# Substitutions in a minibinder against a DUF6285 domain-containing protein

The target was a DUF6285 domain-containing protein from Pseudomonadota.

Target sequence: MAVKRIAAETLIELAVDTLRAEIYPTLPPEHRYTAAMIANALEIARREILADDDTARWRLLDELYPDGDGDMKRLALDIRSGKVNTNNKPDLHERLRAILVEELRVRNPRFLKSRESPGEVTD

Starting binder sequence: PSLEELLEEAKKESENGDPKQTALIFLDKVLEVIEKEAKKTGKSVKEVDYLEVFKGENPFDILAKVSPRLFN

A model of the two together, with the target as the first chain:
């Protein structure tokens, strides 16, 4: 890691802890359900960051940028410039698709099911 | 078919033009074209030259432009 900073999942954890400790006790009952939904959404986001569902992204970046300083912005620039292409990365198509699938599996799993097998998901 | 046509089809098939759905559908449509070319020429999909199929246009360059949330 080239620059020291607080990890995004740690910031989310702090936000949830603060919401639960300092805001929940002060809320009237009509707002507590909404606050619980906000906390749940934040916990899902934290688990998404921590879970293996970013595996395709990290695996591709580690392969392309072995010194650990790769990110998706650098990959986009390298694709645009031709440094990364299907000749020097023959599985690029498959790997980019896997990244999209991982992100969509959390955010819109219904959409993914409709694409995997039209006959299996349309019931 | 041109990459612009495939992208427009992907946008229409996505929910409200969602960029990540559009990107996935676009990649699938691109792969269909590449698979057809592979069959025609007896090559594996990995051997097909994407730039030659799309007349010098790079589908991954287009993907990088239209899906900014994929790339940060």

Every structure and effect on binding described here came from computation, not from experiment.

## L24F and L27H

The mutant combining L24F and L27H ranked far worse than the starting design, which remained the template. Both leucines lay in binder helix 2, where L24 met the target's R97, L100, L104 and F111, and L27 met its H93, L96, R97 and L100. The mutant could not be placed reliably on the target. Extra bulk or polarity may have spoiled a largely hydrophobic fit, but neither substitution was tested alone.

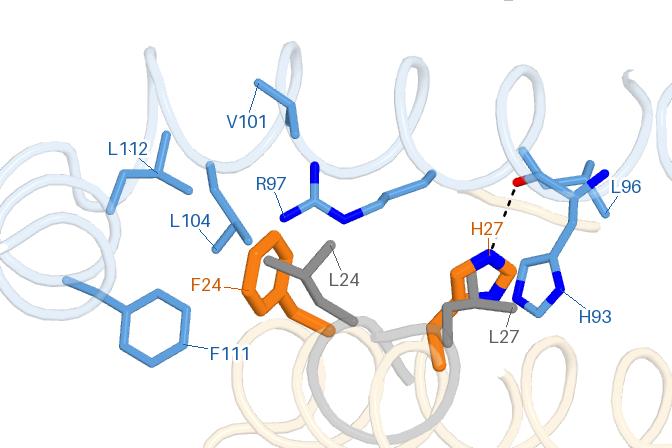
L24F and L27H near target H93, R97, L104 and F111, with old side chains gray, new ones orange and target residues blue. Here and below, any dashes link polar atoms that lie close in one sampled model; the text goes by what most predictions agree on, which may be fewer bonds.

## L27F and A64D

Pairing L27F with A64D was predicted to be severely damaging. In the template, A64 of helix 4 touched target R80, and L27 supplemented its packing with a backbone hydrogen bond to target H93. No dependable complex emerged for the mutant, so the cause was uncertain: the ring may have crowded the leucine's site, or the aspartate may have been costly to bury.

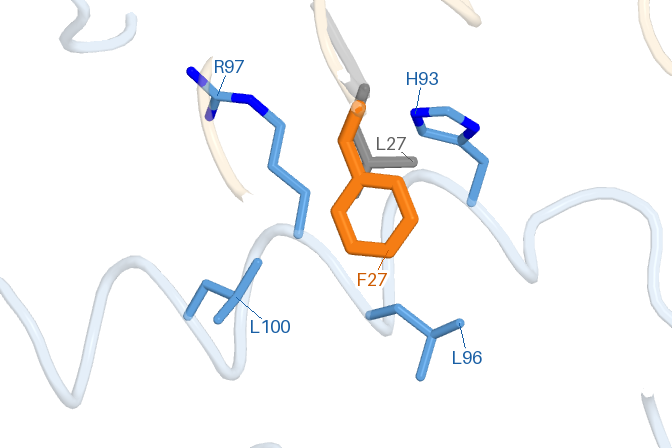
L27F beside target H93, L96, R97 and L100.

## Q21M and I25Y

With Q21M and I25Y, both in helix 2, the binder scored below the template. The original residues both leaned on target F111. Y25 kept that contact and hydrogen-bonded to target N108, while M21 met target R107 instead. The binder also changed position, losing the hydrogen bond from its E15 to N108, which suggested that the new contacts came at the expense of the existing fit.

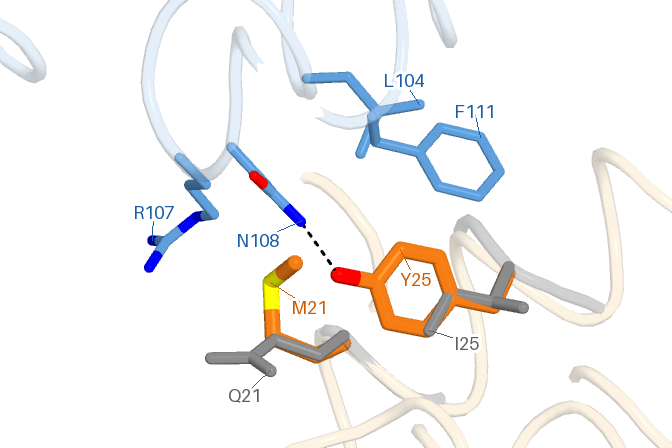
I25Y and Q21M near target R107, N108 and F111, with the old binder superimposed on the new pose.

## K20L and D61E

The K20L and D61E mutant ranked better and became the template. In helix 2, K20 had contacted target L100, E103 and L104, forming a salt bridge with E103, whereas L20 rested against L104. In helix 4, E61 still touched target R80 but lacked the salt bridge made by D61. These ion pairs thus appeared dispensable, perhaps because their attraction was offset by the cost of shedding water. The gain could not be assigned to either substitution alone.

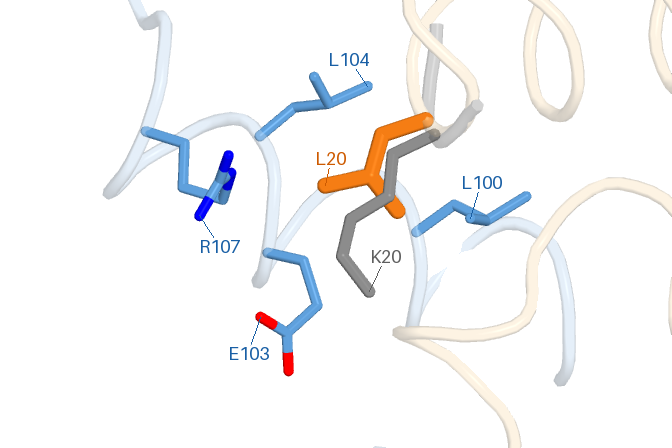
K20L with target L100, E103, L104 and R107.

## K46Q

K46Q was predicted to be tolerated, without a gain, and was not retained. Glutamine touched target P90 just as lysine had, so the charge of this binder loop residue seemed to matter little. A contact between binder L63 and target L96 disappeared at no evident cost.

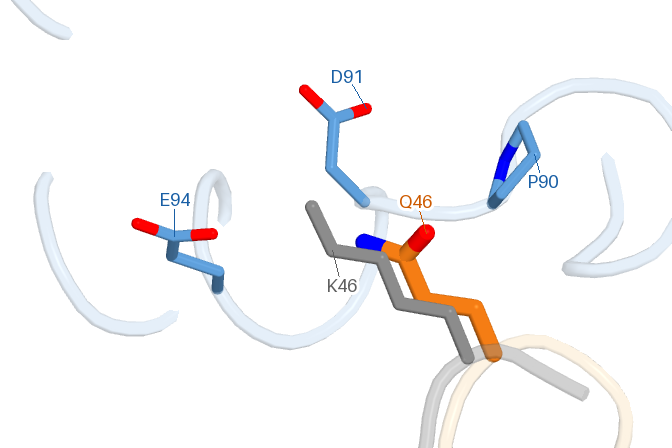
K46Q near target P90, D91 and E94.

## Y50Q

The single substitution Y50Q was computed to be strongly unfavorable. From helix 3, Y50 had lain against target T86 and H93 and hydrogen-bonded to the histidine. Glutamine only grazed T86, and binder V30 also lost contact with H93. Although glutamine can form hydrogen bonds, it probably lacked the reach and broad, flat surface that tyrosine offered here.

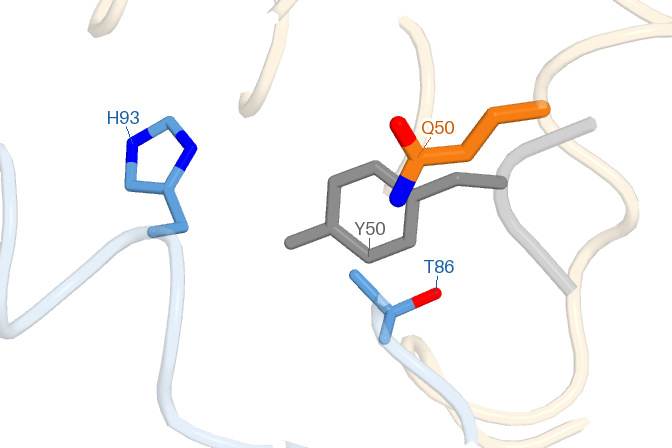
Y50Q beside target T86 and H93.

## L20A and E61R

Together, L20A and E61R scored about level with the template, which was kept. A20 still touched target L104, and R61 still touched target R80 despite their like charges. Elsewhere, binder R69 gained a salt bridge to target E103, while binder L27 lost target L100. Unless opposing effects cancelled, neither a large side chain at position 20 nor an acid at 61 was essential.

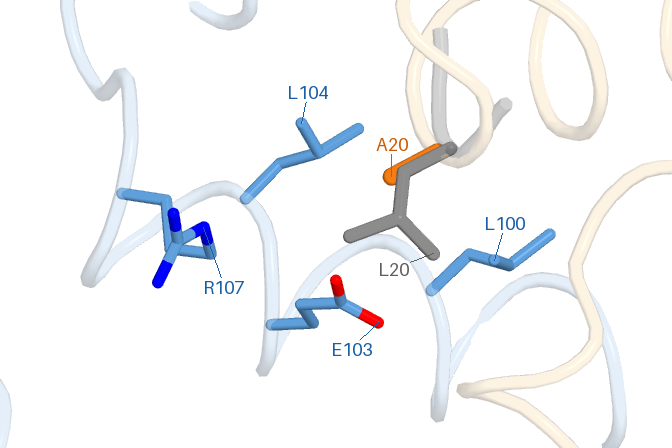
L20A with target L100, E103, L104 and R107.

## E15K and D28L

A mutant bearing E15K and D28L scored far below the template. The binder's loop residue E15 had hydrogen-bonded to target N108, and D28 in helix 2 had formed salt bridges with target R97 and R115. The mutant's placement was too uncertain for new contacts to be read. Losing the carboxylate between the arginines was a plausible cause, although the charge reversal at position 15 could also have contributed.

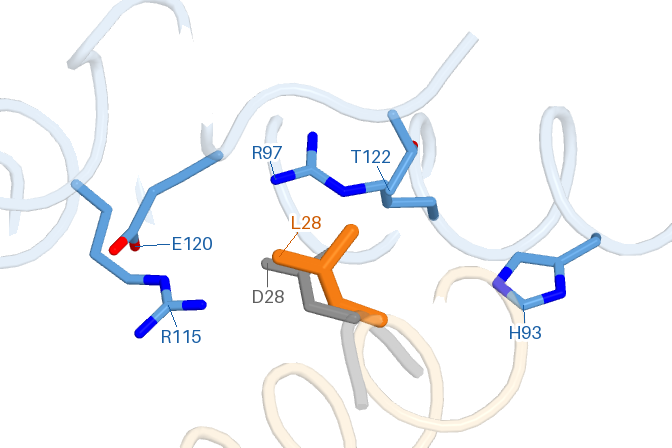
D28L near target H93, R97 and R115, with the mutant superimposed on the earlier design's pose.

## L20V and L70Y

Introducing L20V with L70Y was predicted to be damaging. V20 kept target L104 and added L100 and E103. In the binder's terminal loop, L70 had nestled against target M72, I99 and L100 and made a backbone hydrogen bond to R57. Y70 exchanged all of these for contact and a hydrogen bond with E103. The lost hydrophobic packing may have outweighed the gains, including a salt bridge from binder R69 to E103, though the substitutions were not separated.

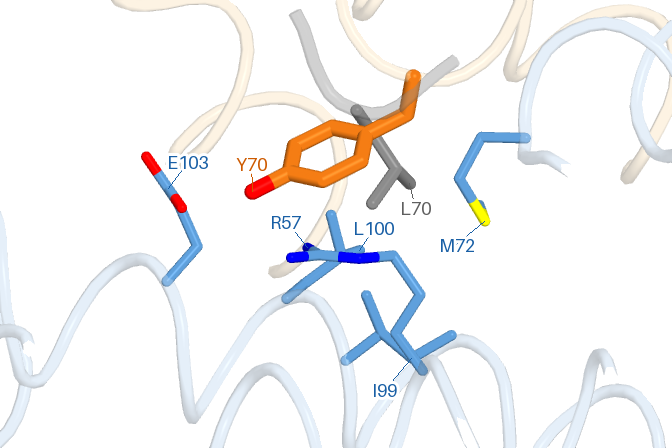
L70Y among target R57, M72, I99, L100 and E103.

## V30Y

V30Y, in helix 2, ranked far worse than the template. The tyrosine touched target H93 as valine had, but binder Y50 lost both its packing and its hydrogen bond with that histidine. The larger ring apparently disrupted its neighbor's interaction. Like Y50Q, this result pointed to the importance of the pairing between Y50 and H93.

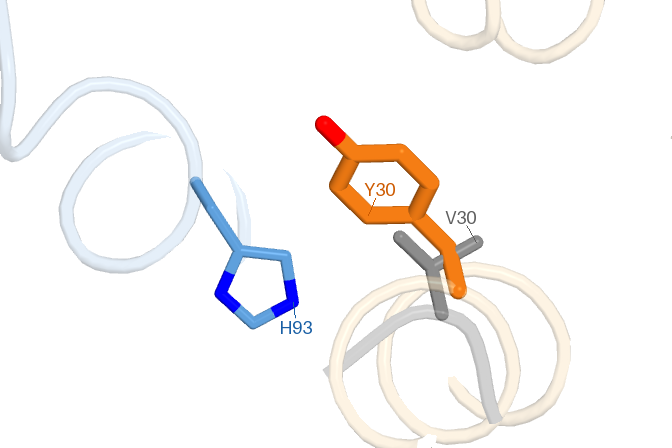
V30Y beside target H93.

## K46S

K46S left the ranking essentially unchanged and was not carried forward. The short serine made no persistent contact with the target, whereas lysine had reached target P90. That contact therefore seemed to contribute little.

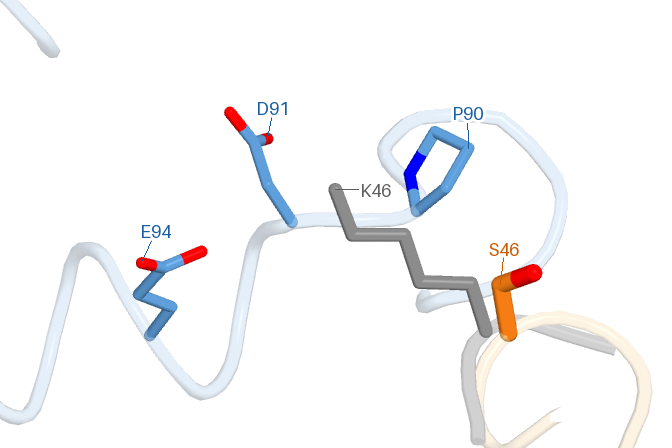
K46S near target P90, D91 and E94.

## A64I

A64I was predicted to be advantageous, and it joined K20L and D61E in the template. In the preceding template, this helix 4 alanine had only brushed target A76. Isoleucine reached target A76, I79 and R80, probably filling spare space with its branched nonpolar side chain. The gain came even though binder E15 lost its hydrogen bond to target N108, and binder F71 its contact with target L75.

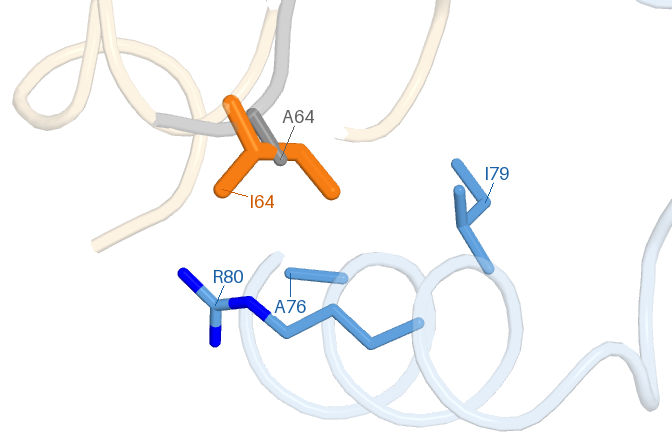
A64I with target A76, I79 and R80.

## K46R

The K46R mutant ranked about the same as the new template and was set aside. Arginine preserved lysine's contacts with target P90 and D91 and added a salt bridge to target E94. Together with the glutamine and serine mutants, this suggested a permissive loop position, where even an extra ion pair brought little.

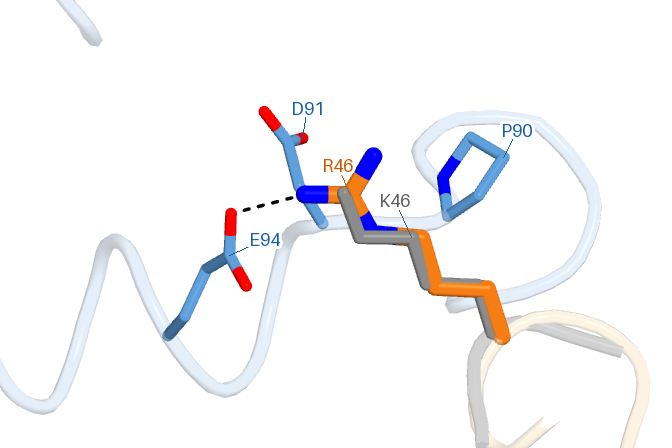
K46R near target P90, D91 and E94.

## Q21M and L27A

The combination of Q21M and L27A was computed to be unfavorable. M21 maintained glutamine's contact with target F111. A27 kept the backbone hydrogen bond to target H93 but gave up leucine's packing against H93, L96, R97 and L100. That loss was the likelier explanation, although Q21M was never tested alone and had also appeared in an earlier mutant that ranked worse.

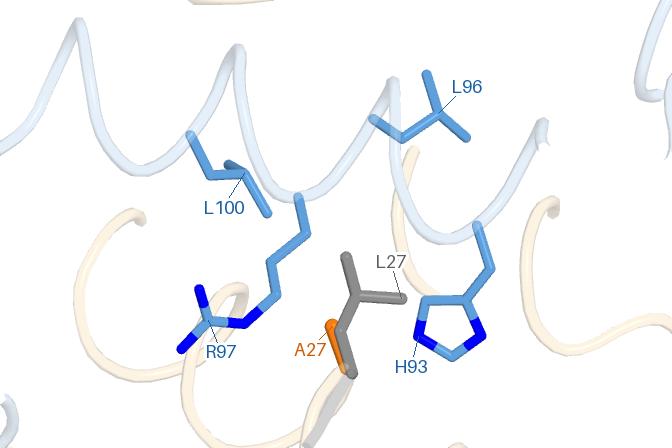
L27A beside target H93, L96, R97 and L100.

## D28L

On its own, D28L scored far below the template. The salt bridges to target R97 and R115 gave way to leucine contacts with R97 and L100. The binder settled into a different position, separating its L20, Q21 and A23 from target L104, F111 and L100, respectively. D28L was thus damaging without E15K, and the aspartate's charge pairing probably helped hold helix 2 in register.

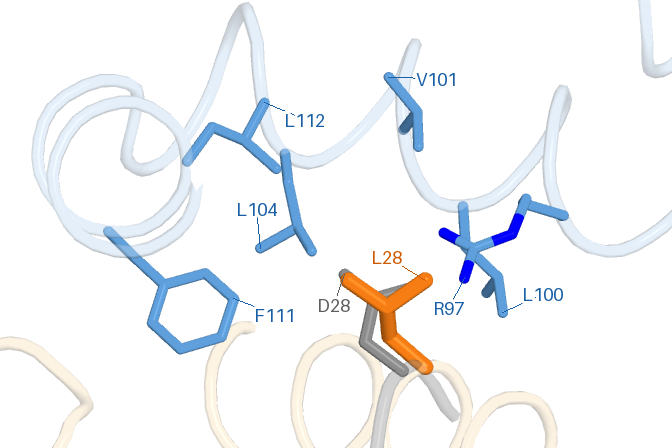
D28L near target R97, L100, L104 and F111, with the old binder superimposed on the new pose.

## Q21R

Q21R ranked worse, leaving the template unchanged. Arginine touched target F111 as glutamine had. Elsewhere, binder D18 gained a salt bridge to target R107 and binder L24 reached target V101, while binder L27 lost its packing against target H93. These mixed changes did not clearly explain the decline.

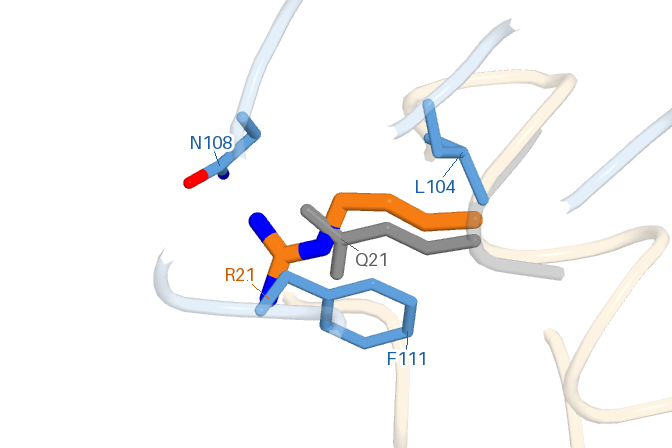
Q21R with target L104, N108 and F111.

## The design with K20L, D61E and A64I

The best design overall carried K20L, D61E and A64I. It ranked far better than the starting binder, and its interface was modelled with confidence.

Final binder sequence: PSLEELLEEAKKESENGDPLQTALIFLDKVLEVIEKEAKKTGKSVKEVDYLEVFKGENPFEILIKVSPRLFN

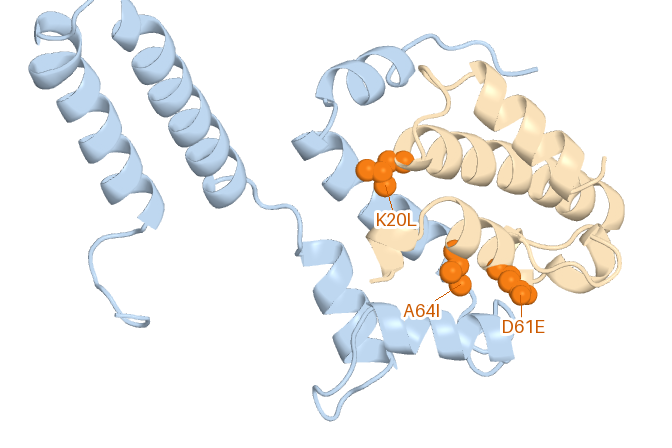
The final complex, with the target pale blue, the binder pale orange and the side chains from K20L, D61E and A64I as orange spheres.

The predictions favored a binder that laid nonpolar helix 2 residues, notably L24 and L27, along the target surface formed by L96, L100 and L104. They also favored specific polar anchors: aspartate at binder position 28 to pair with target R97 and R115, and tyrosine at 50 to engage target H93, with a compact valine at 30 leaving it room. Isoleucine at 64 was preferred to alanine against target A76, I79 and R80. Leucine at 70 appeared suited to target I99 and L100, although that evidence came from a double mutant. Binder F60 and F71 added aromatic contacts but were never varied.

Binder position 46 accepted every side chain tried, and positions 20 and 61 ranked similarly as leucine and glutamate or as alanine and arginine. The predictions argued against making position 28 hydrophobic, removing the ring at 50, adding one at 30 or placing arginine at 21, and every double mutant that replaced L27 also fared worse. Extra salt bridges were no reliable route to stronger predicted binding, which was better served by preserving the anchors and filling available space with nonpolar side chains.